Scientist: The target is the FaeA/PapI family transcriptional regulator from Escherichia.

Target sequence: MWKEENTGADICERILLWMVHQRFQYGKIFLRIQNIASAMNMTAREVREYLDILLLSGAVGCTPFSPGASELWFITESVSDFICSGRADECDL

Starting nanobody, numbered sequentially along the chain: QVQLVESGGGLVQAGGSLRLSCAASGSDFSSSIMGWYRQAPGKERELVAAITFSGTTLYADSVKGRFTISRDNAKNTVYLQMNSLKPEDTAVYYCNFRQYYPEGGLPKEDEYWGKGTPVTVSS

Folding the sequences together gives this model.
Amino acid sequence: MWKEENTGADICERILLWMVHQRFQYGKIFLRIQNIASAMNMTAREVREYLDILLLSGAVGCTPFSPGASELWFITESVSDFICSGRADECDL
Amino acid sequence: QVQLVESGGGLVQAGGSLRLSCAASGSDFSSSIMGWYRQAPGKERELVAAITFSGTTLYADSVKGRFTISRDNAKNTVYLQMNSLKPEDTAVYYCNFRQYYPEGGLPKEDEYWGKGTPVTVSS
Repeated sequence: MWKEENTGADICERILLWMVHQRFQYGKIFLRIQNIASAMNMTAREVREYLDILLLSGAVGCTPFSPGASELWFITESVSDFICSGRADECDL
Repeated sequence: QVQLVESGGGLVQAGGSLRLSCAASGSDFSSSIMGWYRQAPGKERELVAAITFSGTTLYADSVKGRFTISRDNAKNTVYLQMNSLKPEDTAVYYCNFRQYYPEGGLPKEDEYWGKGTPVTVSS
């Protein structure tokens, strides 16, 4: 029997890794919060709390809010540079 | 360009309170992160508190329970309520503003600093 309980830090890491995967495997730079929520099996309200933590840490960014527009989230340049420094042959475009 | 105007600093006795304000102008402020840093003479600038547009907050351990950051998005203004002030809180307090935006299909970050507002806490 495994533990299904996750810490907040573990959830933040899962979100970030999924976003990195979308960016580098599928070229999806901007991600809608509903797609992130679905991937994490969470509501948008739940995932937003973790996204805000990642935002404060500098790992992700968010587009400006507009009336009626979905939030678009992305990994920051510092994260993408870190990934590319460890995988130079995959990021050398 | 974003301009930041801090106010509310000054001289106060230990145990006293001050409320700092920082008004931001010159851009759309949705999704912005605003916060306060401080720098004492001979020390590096350090984070005091930050707040996201949605209201999520972060505090330095040294100020938790004494300082409260808040934000009025309609006025694009961030506030720092500083209670139970100590002489070690003496510093120049700087407003910080960060915002992300798409440019050419890529995300970009802008960061802006205020000129600083001095706070002196005497014993």

Colleague: Every structure and effect on binding here comes from computational prediction, not measurement.

Scientist: What do you predict P102D with P107T, both in the nanobody's CDR3, does to target engagement?

Colleague: Probably much weaker engagement. P102 rests against the target's T63, and P107 against its F30 and F74. The candidate has no reliable pose. Replacing two rigid prolines with polar residues may loosen the loop, but their effects can't be separated.

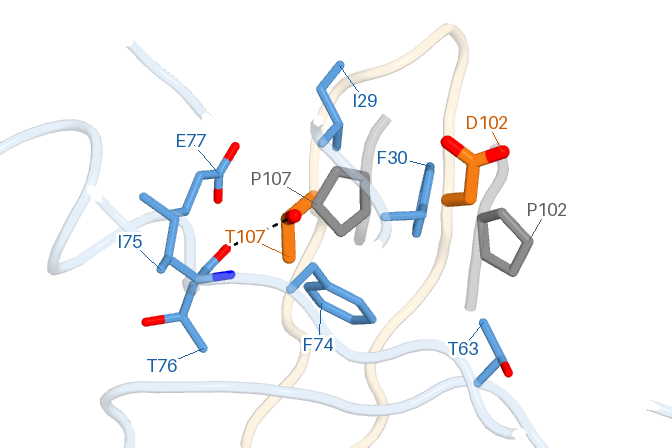
P102D and P107T near the target's F30, T63 and F74, with old side chains gray, new ones orange and target residues blue. These views use one predicted model apiece and draw its polar contacts as dashes; only those that persist from model to model count as bonds in the text.

Scientist: Would you expect L106Y, also in CDR3, to loosen the hold on the target?

Colleague: Yes, the predicted hold loosens. L106 only grazes the target's I29 and F30, yet with tyrosine no convincing complex emerges. The ring may be awkward to accommodate, though such faint contacts explain little.

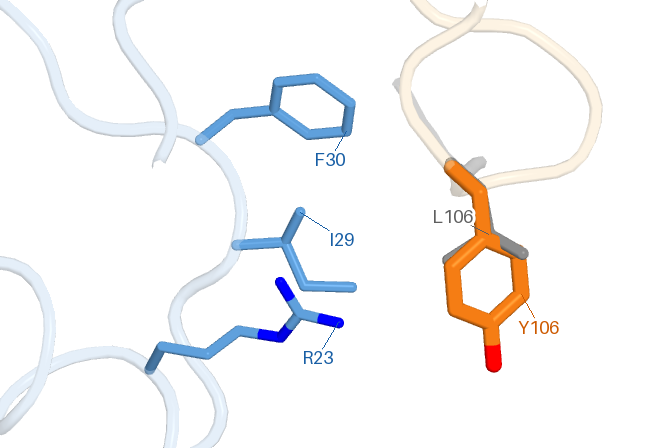
L106Y beside the target's R23, I29 and F30.

Scientist: Would P107Y be a gain or a loss for binding?

Colleague: A predicted loss. Tyrosine keeps proline's contacts with the target's F30 and F74, adds T76 and E77, and hydrogen-bonds to the E77 backbone. The extra contacts don't pay off, perhaps because proline's constraint on the loop matters more.

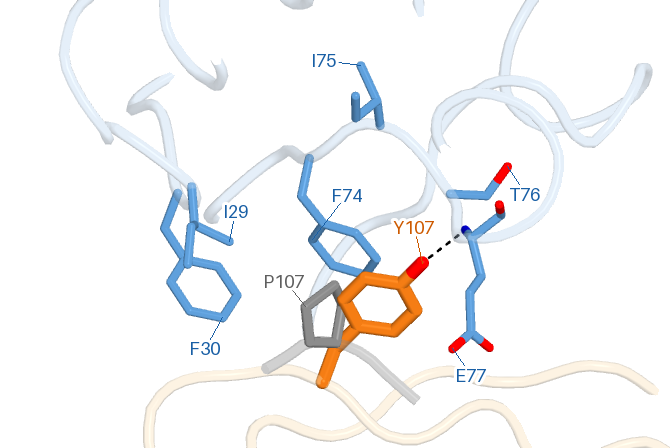
P107Y with the target's F30, F74, T76 and E77.

Scientist: How should T52I in CDR2, together with L106G, affect engagement?

Colleague: Probably far weaker engagement. The nanobody's T52 hydrogen-bonds to the target's D52 and sits against that residue, L55 and L56, all helical. Isoleucine adds bulk without a hydroxyl, while glycine removes the light touch on the target's I29 and F30 and adds flexibility. The pose becomes uncertain, and either mutation could be responsible.

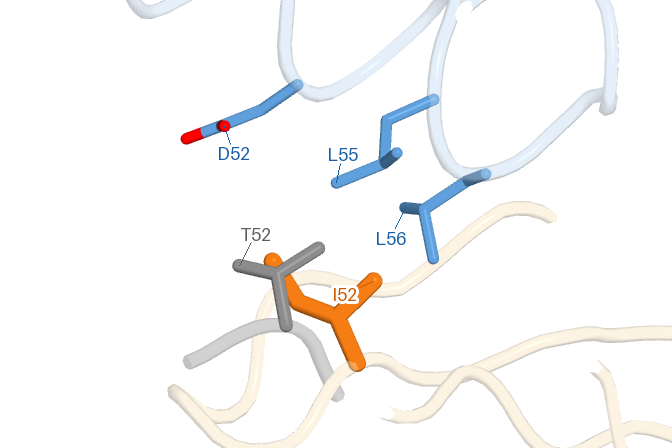
T52I beside the target's D52, L55 and L56.

Scientist: Would T56Y in CDR2 plus Y100E in CDR3 loosen the hold?

Colleague: Yes, the modelled hold loosens greatly. T56 hydrogen-bonds to the target's D52 and touches its L56, while Y100 lies over its strand residues G61 and F74. No dependable pose remains. Tyrosine may crowd the helix, or glutamate may suit that nonpolar strand surface poorly.

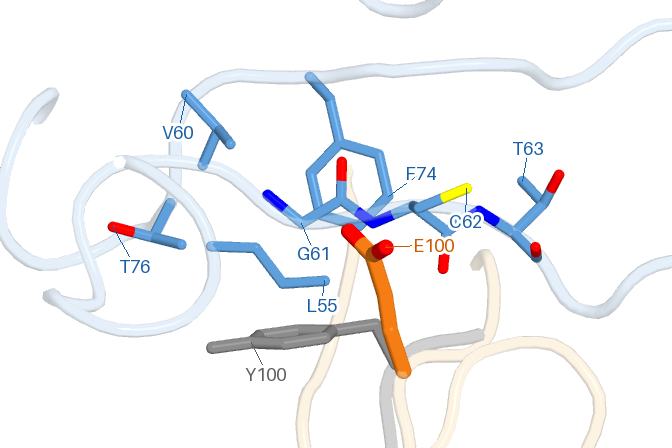
Y100E laid onto the earlier design's pose, near the target's L55, G61 and F74.

Scientist: Is P102R a gain or a loss?

Colleague: A predicted gain, so it becomes the current lead. Position 102 trades the target's T63 for F30, where arginine's long chain and flat charged tip could suit the aromatic ring. In CDR2, F53 now meets the target's L55, C62 and P64, although T52 loses its hydrogen bond to the target's D52, and T56 its contact with L56. The benefit may come from this wider resettling.

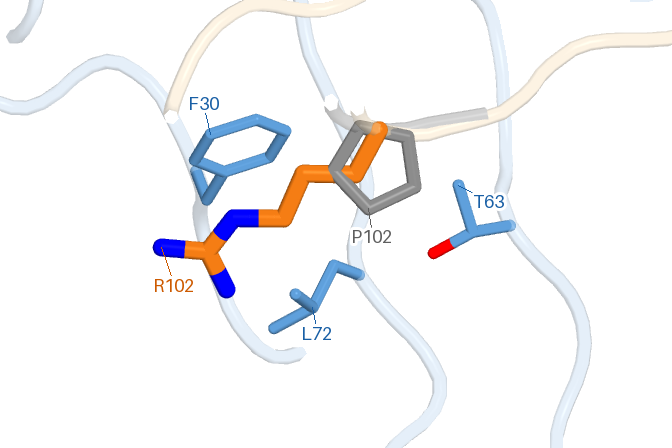
P102R with the target's F30, T63 and L72.

Scientist: With R102 carried forward, what do A50P in CDR2 and P107L do to engagement?

Colleague: Probably much weaker engagement. A50 brushes the target's L56, and P107 nestles against its I29, F30 and F74. The candidate finds no trustworthy pose. A new proline could distort the strand entering CDR2, while leucine frees the CDR3 backbone, and neither effect is isolated.

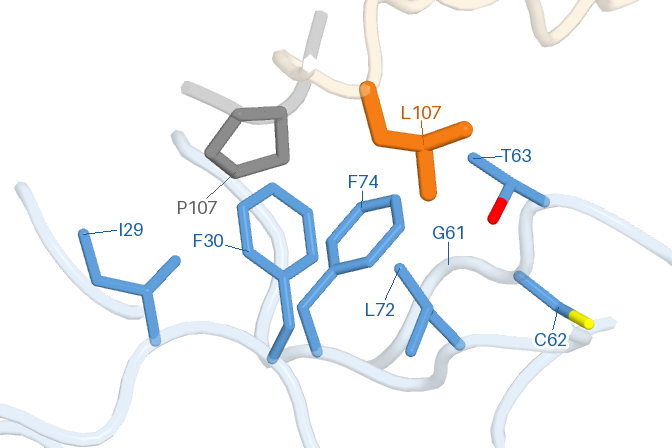
P107L laid onto the earlier design's pose, near the target's I29, F30 and F74.

Scientist: Would you expect F53L to loosen the hold?

Colleague: Yes, it's predicted to loosen. Phenylalanine spans the target's L55, C62 and P64, whereas leucine keeps no consistent contact. Both are hydrophobic, so the ring's reach and flat face are probably what count.

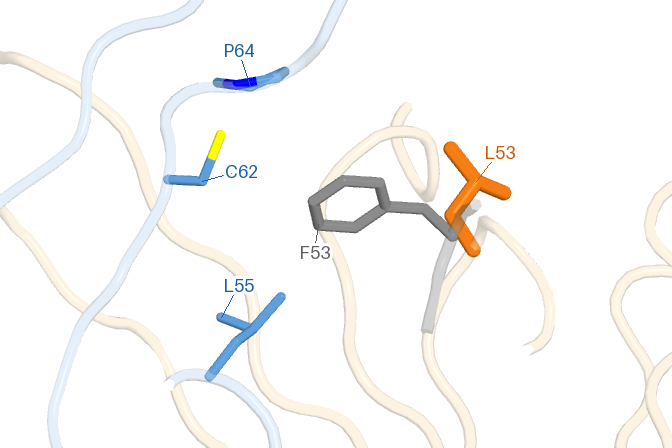
F53L with the target's L55, C62 and P64.

Scientist: Would T52S with R102P, restoring that proline, be a gain or a loss?

Colleague: A large predicted loss, with no credible pose. In the current lead, T52 touches the target's L55 and L56, and R102 its F30. Serine drops a methyl group, and proline lacks arginine's reach. Undoing the earlier gain is a plausible cause, but serine may contribute.

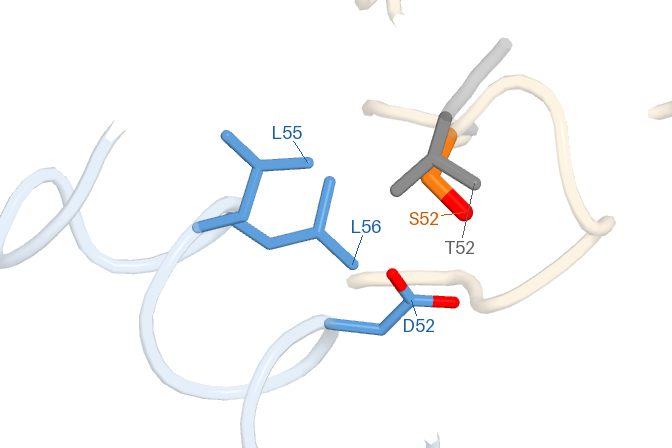
T52S near the target's D52, L55 and L56.

Scientist: And what happens to engagement if T52S is paired with Q99R in CDR3?

Colleague: Probably stronger engagement, and this becomes the current lead. S52 keeps the target's L56 but lets go of L55, and the nanobody's T56 regains L56. Neither glutamine nor arginine at 99 makes a lasting target contact. Serine may let CDR2 settle, or arginine may act indirectly, so the credit belongs to the pair.

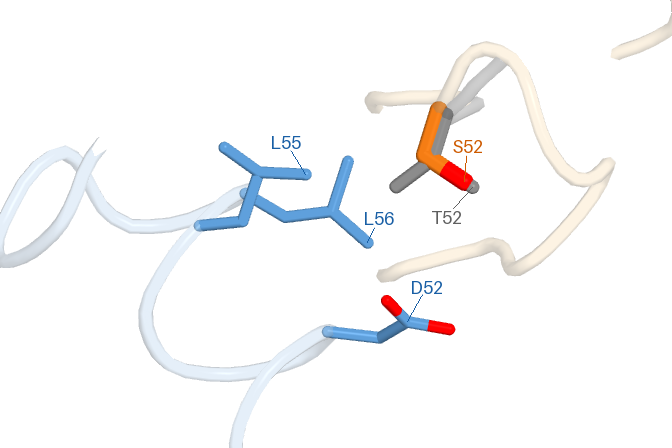
T52S alongside the target's D52, L55 and L56.

Scientist: Keeping S52, R99 and R102, would Y100W loosen the hold?

Colleague: Yes, the computed hold loosens. Y100 now touches the target's L55, G61, F74 and T76, and tryptophan keeps all but L55. The nanobody's R98 also loses its hydrogen bonds to the backbone of the target's L55 and L56. The larger ring may push CDR3 away from the helix.

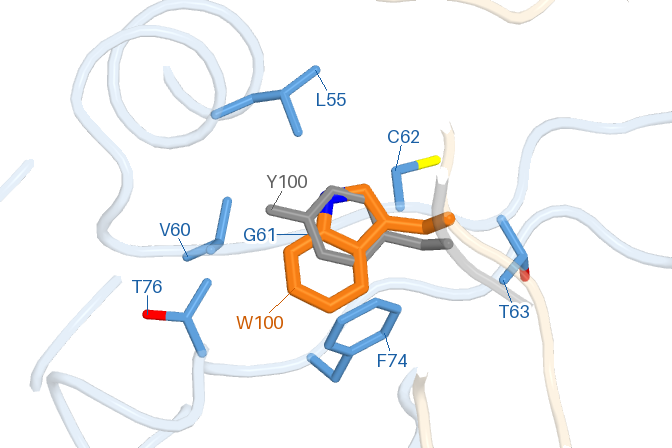
Y100W with the target's L55, G61, F74 and T76.

Scientist: Is P107Q a gain or a loss?

Colleague: A large predicted loss. Proline fits against the target's hydrophobic I29, F30 and F74, while glutamine leaves the pose unresolved. It is polar and flexible, and since tyrosine also fared worse here, I infer that proline's compact, rigid shape matters.

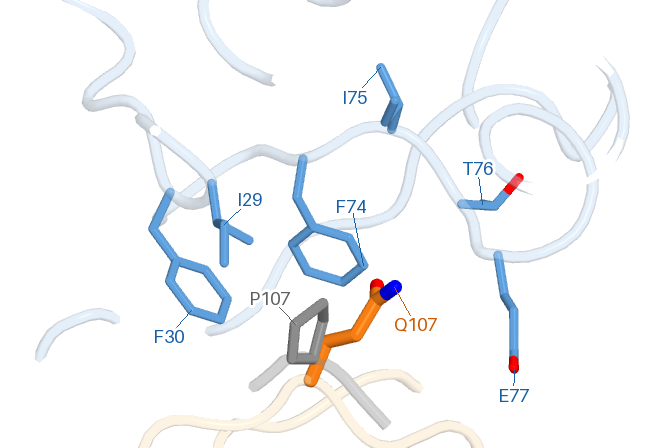
P107Q near the target's I29, F30 and F74.

Scientist: What do you predict for engagement with T57F in CDR2?

Colleague: Probably weaker engagement. Either side chain only skims the target's L56, but the surroundings shift. The nanobody's L58 gains the target's S57, while S52 loses L56, and F53 loses L55 and C62. The nanobody's E109 also comes near the target's E77, pairing like charges. The ring seems to disturb the fit without adding a useful contact itself.

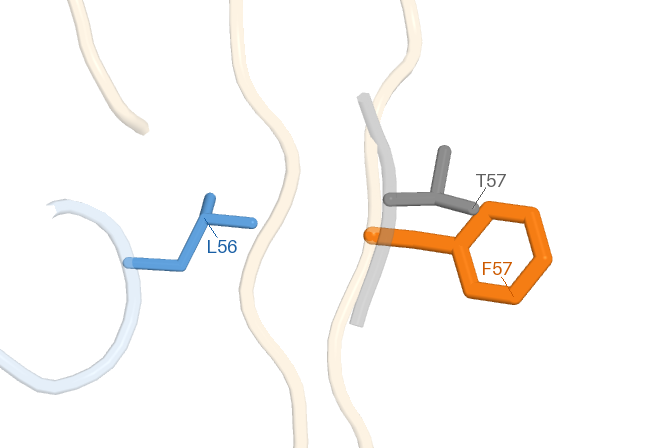
T57F beside the target's L56.

Scientist: Would Y101M in CDR3 loosen the hold?

Colleague: Yes, the prediction is a looser hold. Tyrosine and methionine both make only glancing contact with the target's T63, so the contacts don't explain it. The ring might help shape the loop.

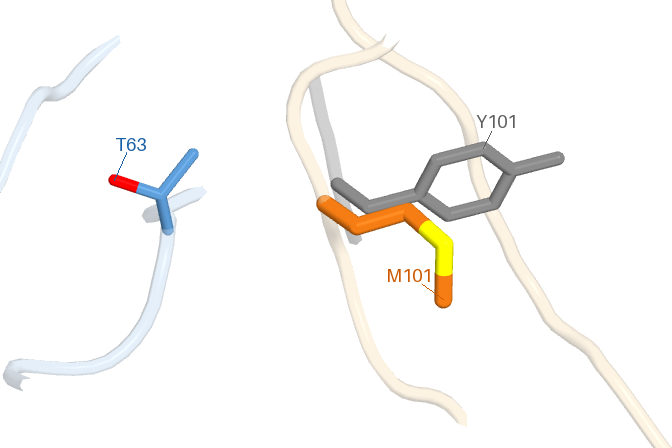
Y101M beside the target's T63.

Scientist: Would R102Y be a gain or a loss?

Colleague: A large predicted loss. In the current lead, arginine reaches the target's F30 and L72. Tyrosine keeps only F30, and the nanobody's F53 loses the target's P64. Touching F30 is apparently not enough, and arginine's length, flexibility or charge may be what suits this spot.

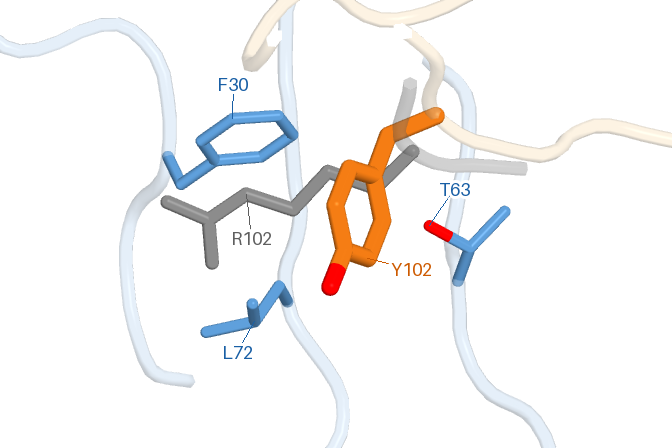
R102Y with the target's F30, T63 and L72.

Scientist: How should S31P in CDR1, with L106M, affect engagement?

Colleague: Probably far weaker engagement. S31 lightly touches the target's P64, and proline has no stable contact. Methionine sits more firmly against the target's I29 than leucine does, but the nanobody's F53 again loses P64. Proline might reshape CDR1 beside F53, though methionine can't be ruled out.

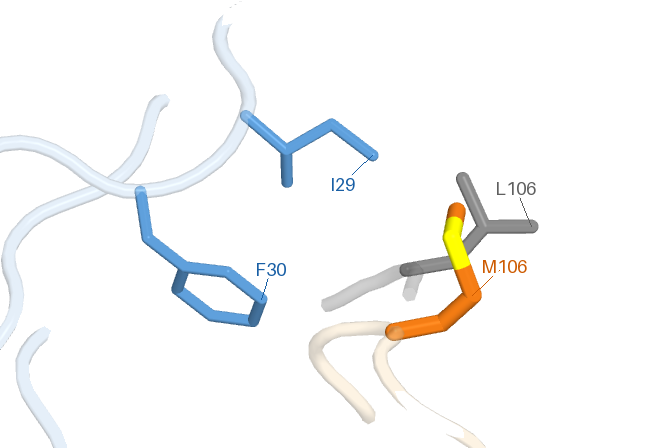
L106M with the target's I29 and F30.

Scientist: Would you expect L58I in CDR2 to loosen the hold?

Colleague: No, the predicted hold is about the same, and the current lead stays. Both side chains lean on the target's L56. They match in size and hydrophobicity, and the different branching seems tolerated.

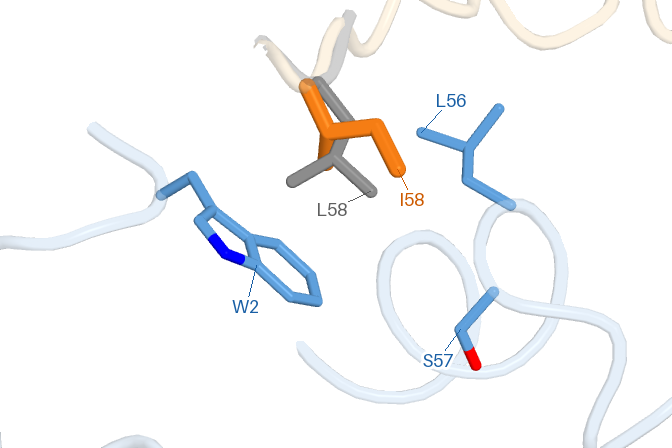
L58I with the target's W2, L56 and S57.

Scientist: Would S52D with R98K in CDR3 be a gain or a loss?

Colleague: A large predicted loss, without a well-defined pose. S52 touches the target's L56, and aspartate would put a negative charge there, near the target's own D52. R98 hydrogen-bonds to the backbone of the target's L55 and L56, which lysine, though still positive, may bridge poorly without arginine's forked tip. Either could account for it.

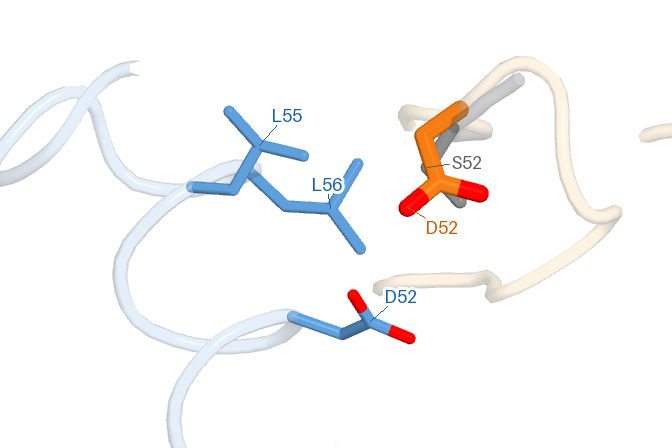
S52D laid onto the earlier design's pose, near the target's D52, L55 and L56.

Scientist: Which design comes out best overall?

Colleague: The one carrying T52S, Q99R and P102R. It is predicted to bind far better than the starting nanobody, with moderate confidence in the interface.

Its sequence is: QVQLVESGGGLVQAGGSLRLSCAASGSDFSSSIMGWYRQAPGKERELVAAISFSGTTLYADSVKGRFTISRDNAKNTVYLQMNSLKPEDTAVYYCNFRRYYREGGLPKEDEYWGKGTPVTVSS

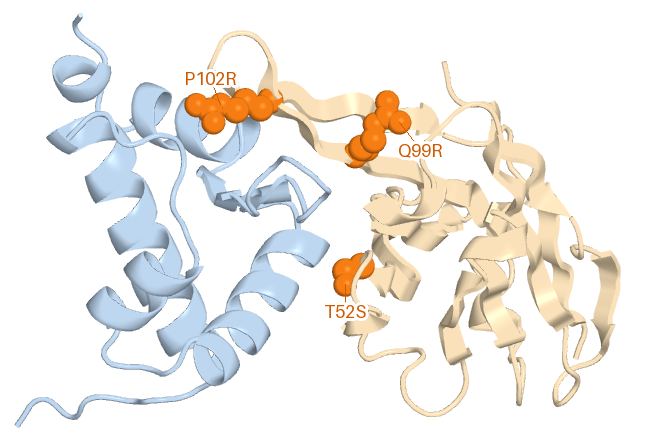
The whole final complex, with the target pale blue, the nanobody pale orange and side chains that differ from the start as orange spheres.

Scientist: So what does this target want from a binder?

Colleague: The predictions favor covering two neighboring, largely hydrophobic patches. At the target's helix, L55 meets the nanobody's I33 and F53, and L56 meets A50, S52, T56 and L58. The nanobody's S54 and T56 offer hydroxyls to the target's D52, and R98 hydrogen-bonds to the L55 and L56 backbone. Position 53 favors an aromatic ring that also reaches the target's C62 and P64, while 58 accepts leucine or isoleucine. Serine at 52 and arginine at 99 are favored only as a pair.

On the target's strands and loops, the predictions favor tyrosine at the nanobody's position 100 over G61, F74 and T76, arginine at 102 across F30 and L72, and proline at 107 against I29, F30 and F74.

They argue against replacing P107 or R102, shrinking F53, enlarging Y100 or putting large rings at 57 and 106. Even the lightly engaged Y101 is better kept. New prolines and acidic residues at the interface look risky too, though they appear only in paired mutations. Here, extra contacts alone do not guarantee better predicted binding.